Interviewer: The surface this nanobody covers is a patch of helices, with adjoining strands and loops, on an N-acyl amino acid synthase FeeM domain-containing protein from Roseateles.

The target sequence is: MNLLGTQSELDEETAAKLHNRLPFRISVATRADMDSVARLRTASYGRHLPELGERLAQAEPADFEAGCEVLVATSKLDGSLLGTLRIHSNVLKPLPLEASVDLSSRYEGSRMAEATRLCIKSSTASSLVRSALFKAFYFYCAEQQIDWMLAVGRRPVDRLYDALLFSDVGEAGRYTPMAHVGNLPHRAMSLATASVEPSWMRAGHALYGFFFLTEHADIDLSGAKSLEDLEQSKRVAVPMAPAAHPHLTLAANNSLNYQFLSVPMPTAAAA

The starting nanobody is: DVQLVESGGGLVQPGGSLRLSCAASESLPRFGLMAWYRQGPGEQRELVAVIMPEGRTEYADSVKGRFTISRDNAKNMVYLLMSNLRPEDTAVYYCNRIRFGPWGQGTQVTVSS

Computed backbone of the complex, before any changes:
Amino acid sequence: MNLLGTQSELDEETAAKLHNRLPFRISVATRADMDSVARLRTASYGRHLPELGERLAQAEPADFEAGCEVLVATSKLDGSLLGTLRIHSNVLKPLPLEASVDLSSRYEGSRMAEATRLCIKSSTASSLVRSALFKAFYFYCAEQQIDWMLAVGRRPVDRLYDALLFSDVGEAGRYTPMAHVGNLPHRAMSLATASVEPSWMRAGHALYGFFFLTEHADIDLSGAKSLEDLEQSKRVAVPMAPAAHPHLTLAANNSLNYQFLSVPMPTAAAA
Amino acid sequence: DVQLVESGGGLVQPGGSLRLSCAASESLPRFGLMAWYRQGPGEQRELVAVIMPEGRTEYADSVKGRFTISRDNAKNMVYLLMSNLRPEDTAVYYCNRIRFGPWGQGTQVTVSS
């Protein structure tokens, strides 16, 4: 056996490195990304909800709020935006779904995060981009010590969350009109961050290897702000007046369903 | 970054017990979820057990009922009590906060007659 190992061991190391490469990068959006994020949201929502598509033509206030992060998947080939996801945490204010759903005492005192505004450009890579964005959401939650991952989904997007082993926050299978998505009926669903790795291993989940046996350097969350630092800043700053909450009335996040069905979307050549 | 140090490994006969310890090198502002992983000879690192700050636990099926993860938040310590050890439990054991975080040296557990 040579000092570099056998040819079989070298071949295995090379294959493992090739499996940990993506044709895109996931990162935390900066202000420079937000025009392309808004265009993708408009294209994704505007097919079936023209009024919502028009409202999403510009970045939303939540895209810049402390306690929120926008993730982007960017092609290595041409720099185009392939997908995006916004994460809301509850460290500074309630989650968007809480405007429509009363969470039980089970969640009291927990640090929580809600995924919203999942938009994926139709392509042969759509499924991989979706899986990588959910991997990034999971690792964001693990890194930030989030206790519960939350999402809302209308049919058929709620089946995606079923497949990820999310479960209803309340009554099983109940659809509730959600204020932040135009009062359209959605299931509110959660998954305990600590449960993901062991439950997916037990279930033989198809994404177990992708999430937990492959380290993807192309998923880079270093741009995310520390939720612990934000919480400590909140404790130092004493509010002097009642806060207004207009952002809960502006949020809409339900037209992504068609992107998961892999229906091609004619979009600008900005890809 | 927090450095995690594993200890308590050793050579033990089948059916024996060991208690592993994991110490943080500094106090954490939020001593959050923690996990034990293990890596046997020629194998990939695999999850053994997870514990949440409030005490909820999850286990790999291969160790459920034999291993107990616990924590002491005041001391920033995590433990793995291993009972009824089997030769297939032979591995280097690591603690970590997330799967792909920095890894310590680990602690060797060898189950052999």

Numbering runs sequentially along each chain, without an antibody scheme. How do the two meet?

Designer: The binder's CDR1 lies by target Q145, CDR2 by D147 and A194, and CDR3 by F139, while its framework reaches E197 and R202. All structures and effects on binding here are a model's presumably reasonable guesses, not measurements.

Interviewer: What does P53→H do in CDR2?

Designer: It is predicted to bind better and becomes the working design. The contacts don't explain why: proline only grazes target D147, histidine has no steady partner, and binder E58 loses its salt bridge to target R202.

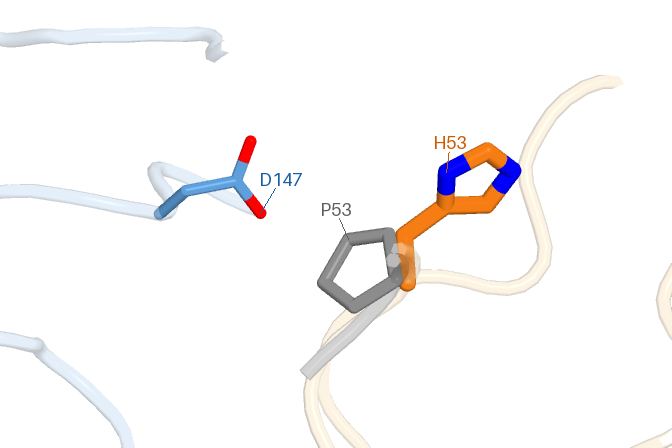
P53→H near target D147, with the old binder laid onto the new pose, the old side chain gray, the new one orange and target residues blue. Dashes in these pictures mark polar contacts in a single prediction; the text goes by what most predictions agree on, which may be fewer bonds.

Interviewer: And L33→I in CDR1, with Y59→E in CDR2?

Designer: Predicted affinity is lower, so neither stays. Isoleucine adds target A194 to leucine's contact with T193, but glutamate drops tyrosine's faint touch on P198, and binder I98 leaves target F139. Either swap could be responsible.

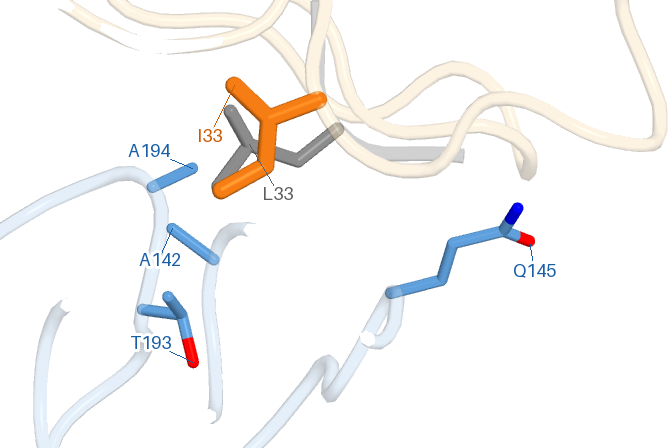
L33→I beside target A142, Q145, T193 and A194.

Interviewer: What about M52→W in CDR2?

Designer: The modelled interaction gets much weaker, and we keep methionine. It rests against target A194, whereas the tryptophan variant cannot be placed reliably. A rigid double ring may be too bulky where a flexible chain fits.

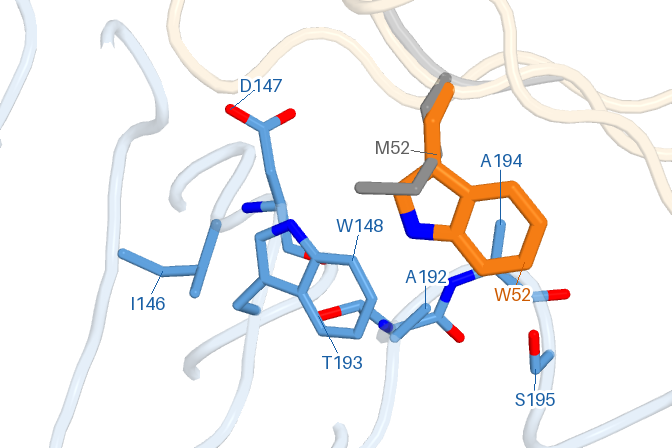
M52→W laid onto the earlier pose, near target D147, T193 and A194.

Interviewer: Suppose we combine P29→D in CDR1 with E58→R in CDR2?

Designer: That is expected to hurt badly and is discarded. Proline has no steady contact, but glutamate lies against target A194, S195 and P198 and hydrogen-bonds to S195. The variant's pose is uncertain. Arginine might be repelled by target R202, though aspartate could share the blame.

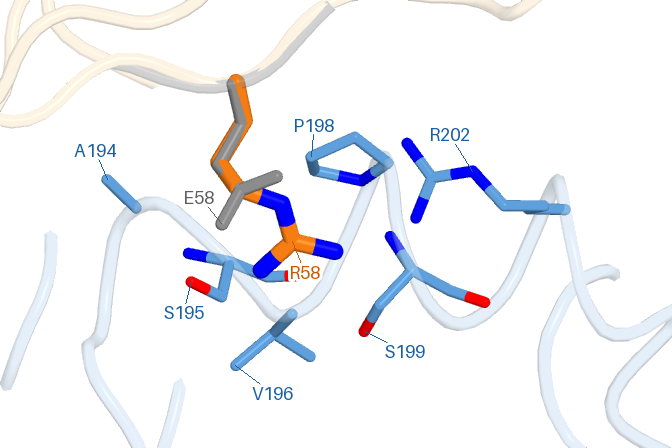
E58→R laid onto the earlier pose, near target S195, P198 and R202.

Interviewer: How do P29→S and Y59→F fare?

Designer: They are predicted to be helpful together, and both join the working design. Serine brushes target Q145, while phenylalanine, lacking only tyrosine's hydroxyl, skims P198 and R202 as before. Such faint contacts leave the gain unexplained.

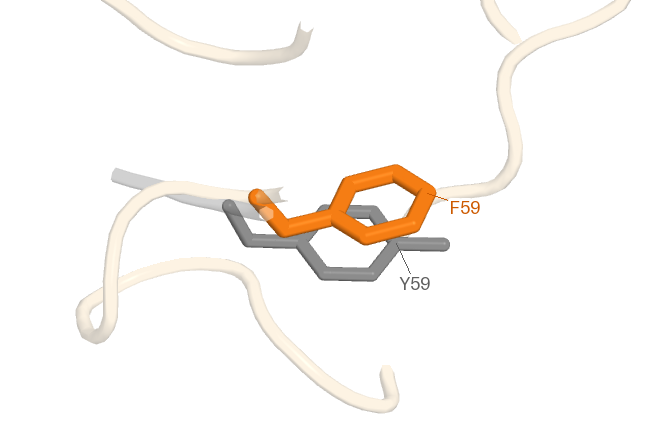
Y59→F, with no target residue close enough to be drawn.

Interviewer: What happens with H53→R?

Designer: This variant is predicted to bind much worse, so histidine stays. In the working design, histidine now lies against target Q145 and hydrogen-bonds to it. Arginine keeps that bond but brings positive charge near target R111. Binder R30 also loses its salt bridge to target D229, and binder L33 its packing and backbone bond with A142. Repulsion may be unsettling the neighbouring loop.

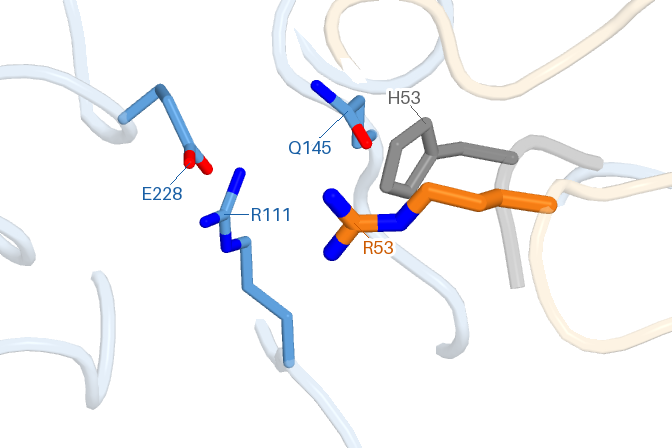
H53→R with target R111, Q145 and E228.

Interviewer: And F100→T in CDR3?

Designer: It is predicted to be harmless, with no gain, and isn't adopted. Phenylalanine lies across target F139 and the stretch from F211 to E215, while threonine holds nothing steadily. Binder I98 picks up target A142, and binder Y37 loses packing on E197. The ring's broad contact appears dispensable.

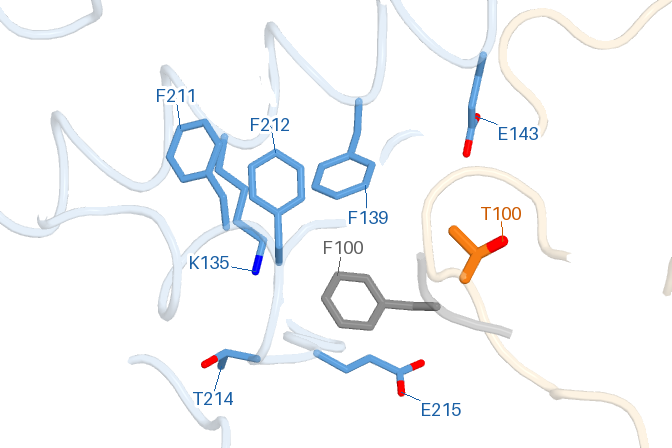
F100→T near target F139, F211, F212, T214 and E215.

Interviewer: What comes of S29→N with I98→V in CDR3?

Designer: The modelled interaction gets stronger, and both carry forward. Serine's brush with target Q145 becomes a hydrogen bond involving backbone, although binder R30 loses such a bond. The shorter valine keeps target F139 and gives up E143, perhaps suiting a nonpolar side chain. Neither swap can be credited alone.

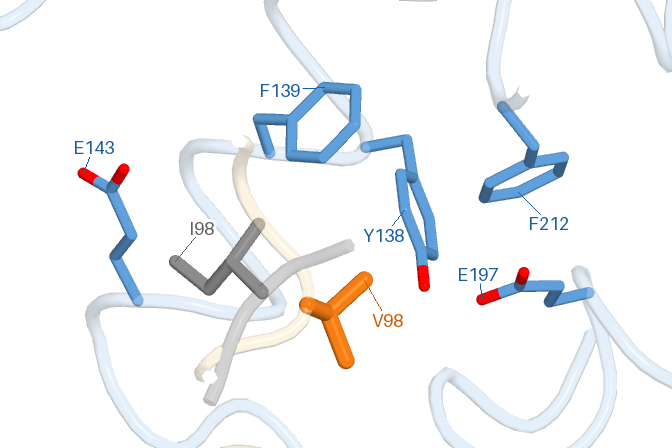
I98→V near target Y138, F139 and E143.

Interviewer: What about E54→S in CDR2?

Designer: Predicted affinity is higher, so serine enters the working design. Glutamate has no steady partner, whereas serine hydrogen-bonds to target D147. Replacing an acid near another acid with a small hydrogen-bond donor plausibly outweighs binder M52's lost contact with target Q145.

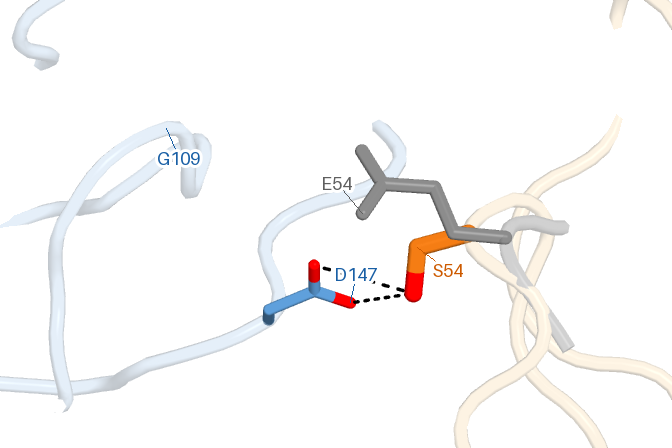
E54→S with target G109 and D147.

Interviewer: And N29→D with G32→N, both in CDR1?

Designer: The pair is predicted to be very harmful and is dropped. Aspartate loses position 29's bond to target Q145. Where glycine only skims target A142, E143 and Q145, asparagine presses on all three and bonds to A142's backbone. Yet binder L33 loses its own bond to A142, and H53 its bond to Q145. Crowding or the added charge could be disrupting this network.

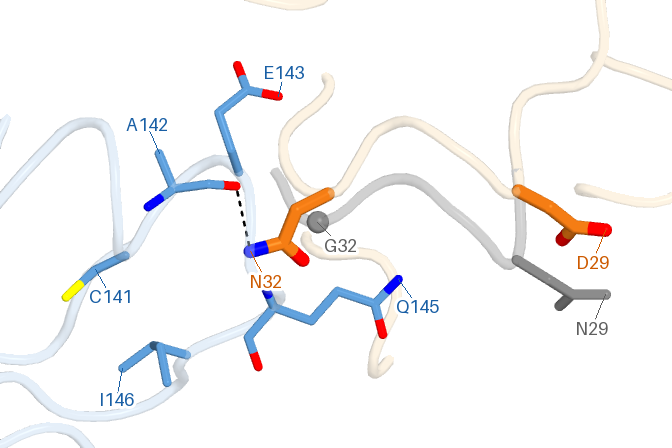
G32→N and N29→D by target A142, E143 and Q145.

Interviewer: How about R30→I in CDR1 with R99→T in CDR3?

Designer: Predicted affinity is far lower, so both arginines remain. R30 forms a salt bridge with target D229, while R99 hardly reaches F139. The variant has no dependable pose. Losing the bridge is a plausible cause, but the swaps aren't separated.

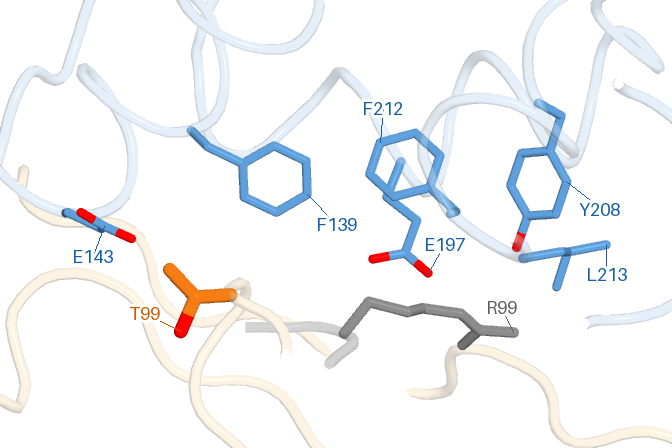
R99→T laid onto the earlier pose, near target F139, E197 and F212.

Interviewer: What do N29→F and S54→R do?

Designer: They are expected to hurt greatly, and neither is kept. The original residues hydrogen-bond to target Q145 and D147, respectively, and with the larger replacements no trustworthy pose emerges. Arginine could in principle pair with aspartate, but one or both may be too big.

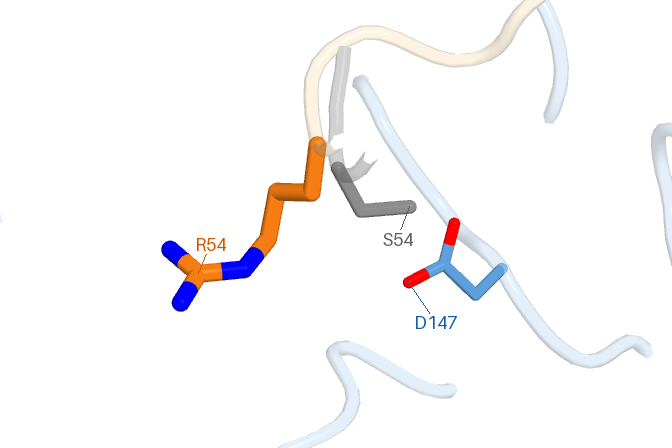
S54→R laid onto the earlier pose, near target D147.

Interviewer: And H53→Y?

Designer: Predicted binding is about the same, so histidine remains. Tyrosine still lies against target Q145 but loses the hydrogen bond. Possibly compensating, binder G32 gains a backbone bond to target A142 and M52 regains Q145, although binder K64 nears the like-charged R202.

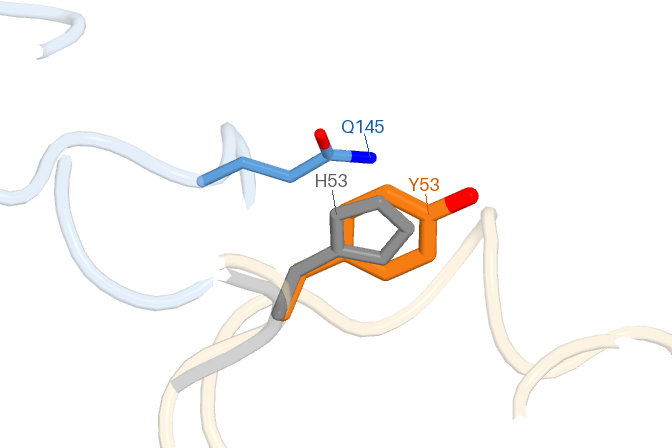
H53→Y beside target Q145.

Interviewer: What does R56→S do in CDR2?

Designer: The modelled interaction hardly changes, and the working design stands. Arginine rests on target W148 and A194, while serine just grazes D147 and binder V98 gains target E143. The long side chain seems optional.

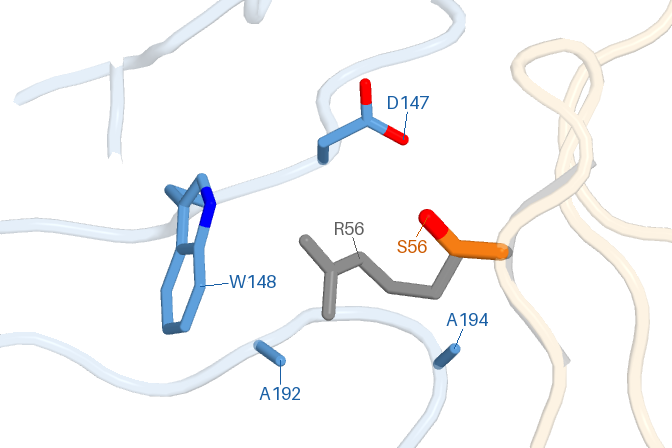
R56→S near target D147, W148, A192 and A194.

Interviewer: Which design comes out best overall?

Designer: The one carrying P29→N, P53→H, E54→S, Y59→F and I98→V. It has a confidently modelled interface and is predicted to bind far better than the start.

Its sequence is: DVQLVESGGGLVQPGGSLRLSCAASESLNRFGLMAWYRQGPGEQRELVAVIMHSGRTEFADSVKGRFTISRDNAKNMVYLLMSNLRPEDTAVYYCNRVRFGPWGQGTQVTVSS

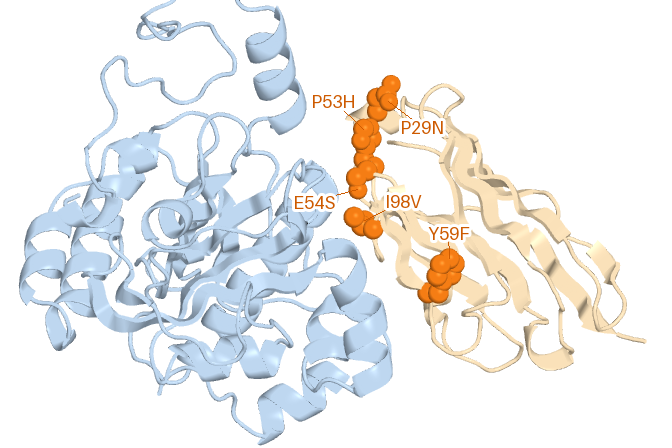
The final complex, with the target pale blue, the binder pale orange and side chains differing from the start as orange spheres.

Interviewer: So what does this target want from a binder?

Designer: The predictions favor hydrogen bonds around target A142, Q145 and D147, supplied by the CDR1 backbone, a neutral ring at binder 53 and a small donor at 54, the clearest single-swap lesson. Nonpolar M52, L47 and V98 cover target A194, P198 and F139, respectively. Binder Y37 and E58 bond to target E197 and S195, while binder R30 and D61 pair with target D229 and R202, though none of these four is varied alone.

The large side chains at binder 56 and 100 appear replaceable. The predictions argue against tryptophan at 52 and arginine at 53. From paired swaps only, they also caution against aspartate or phenylalanine at 29, enlarging 32, arginine at 54 or 58, and removing the arginines at 30 and 99.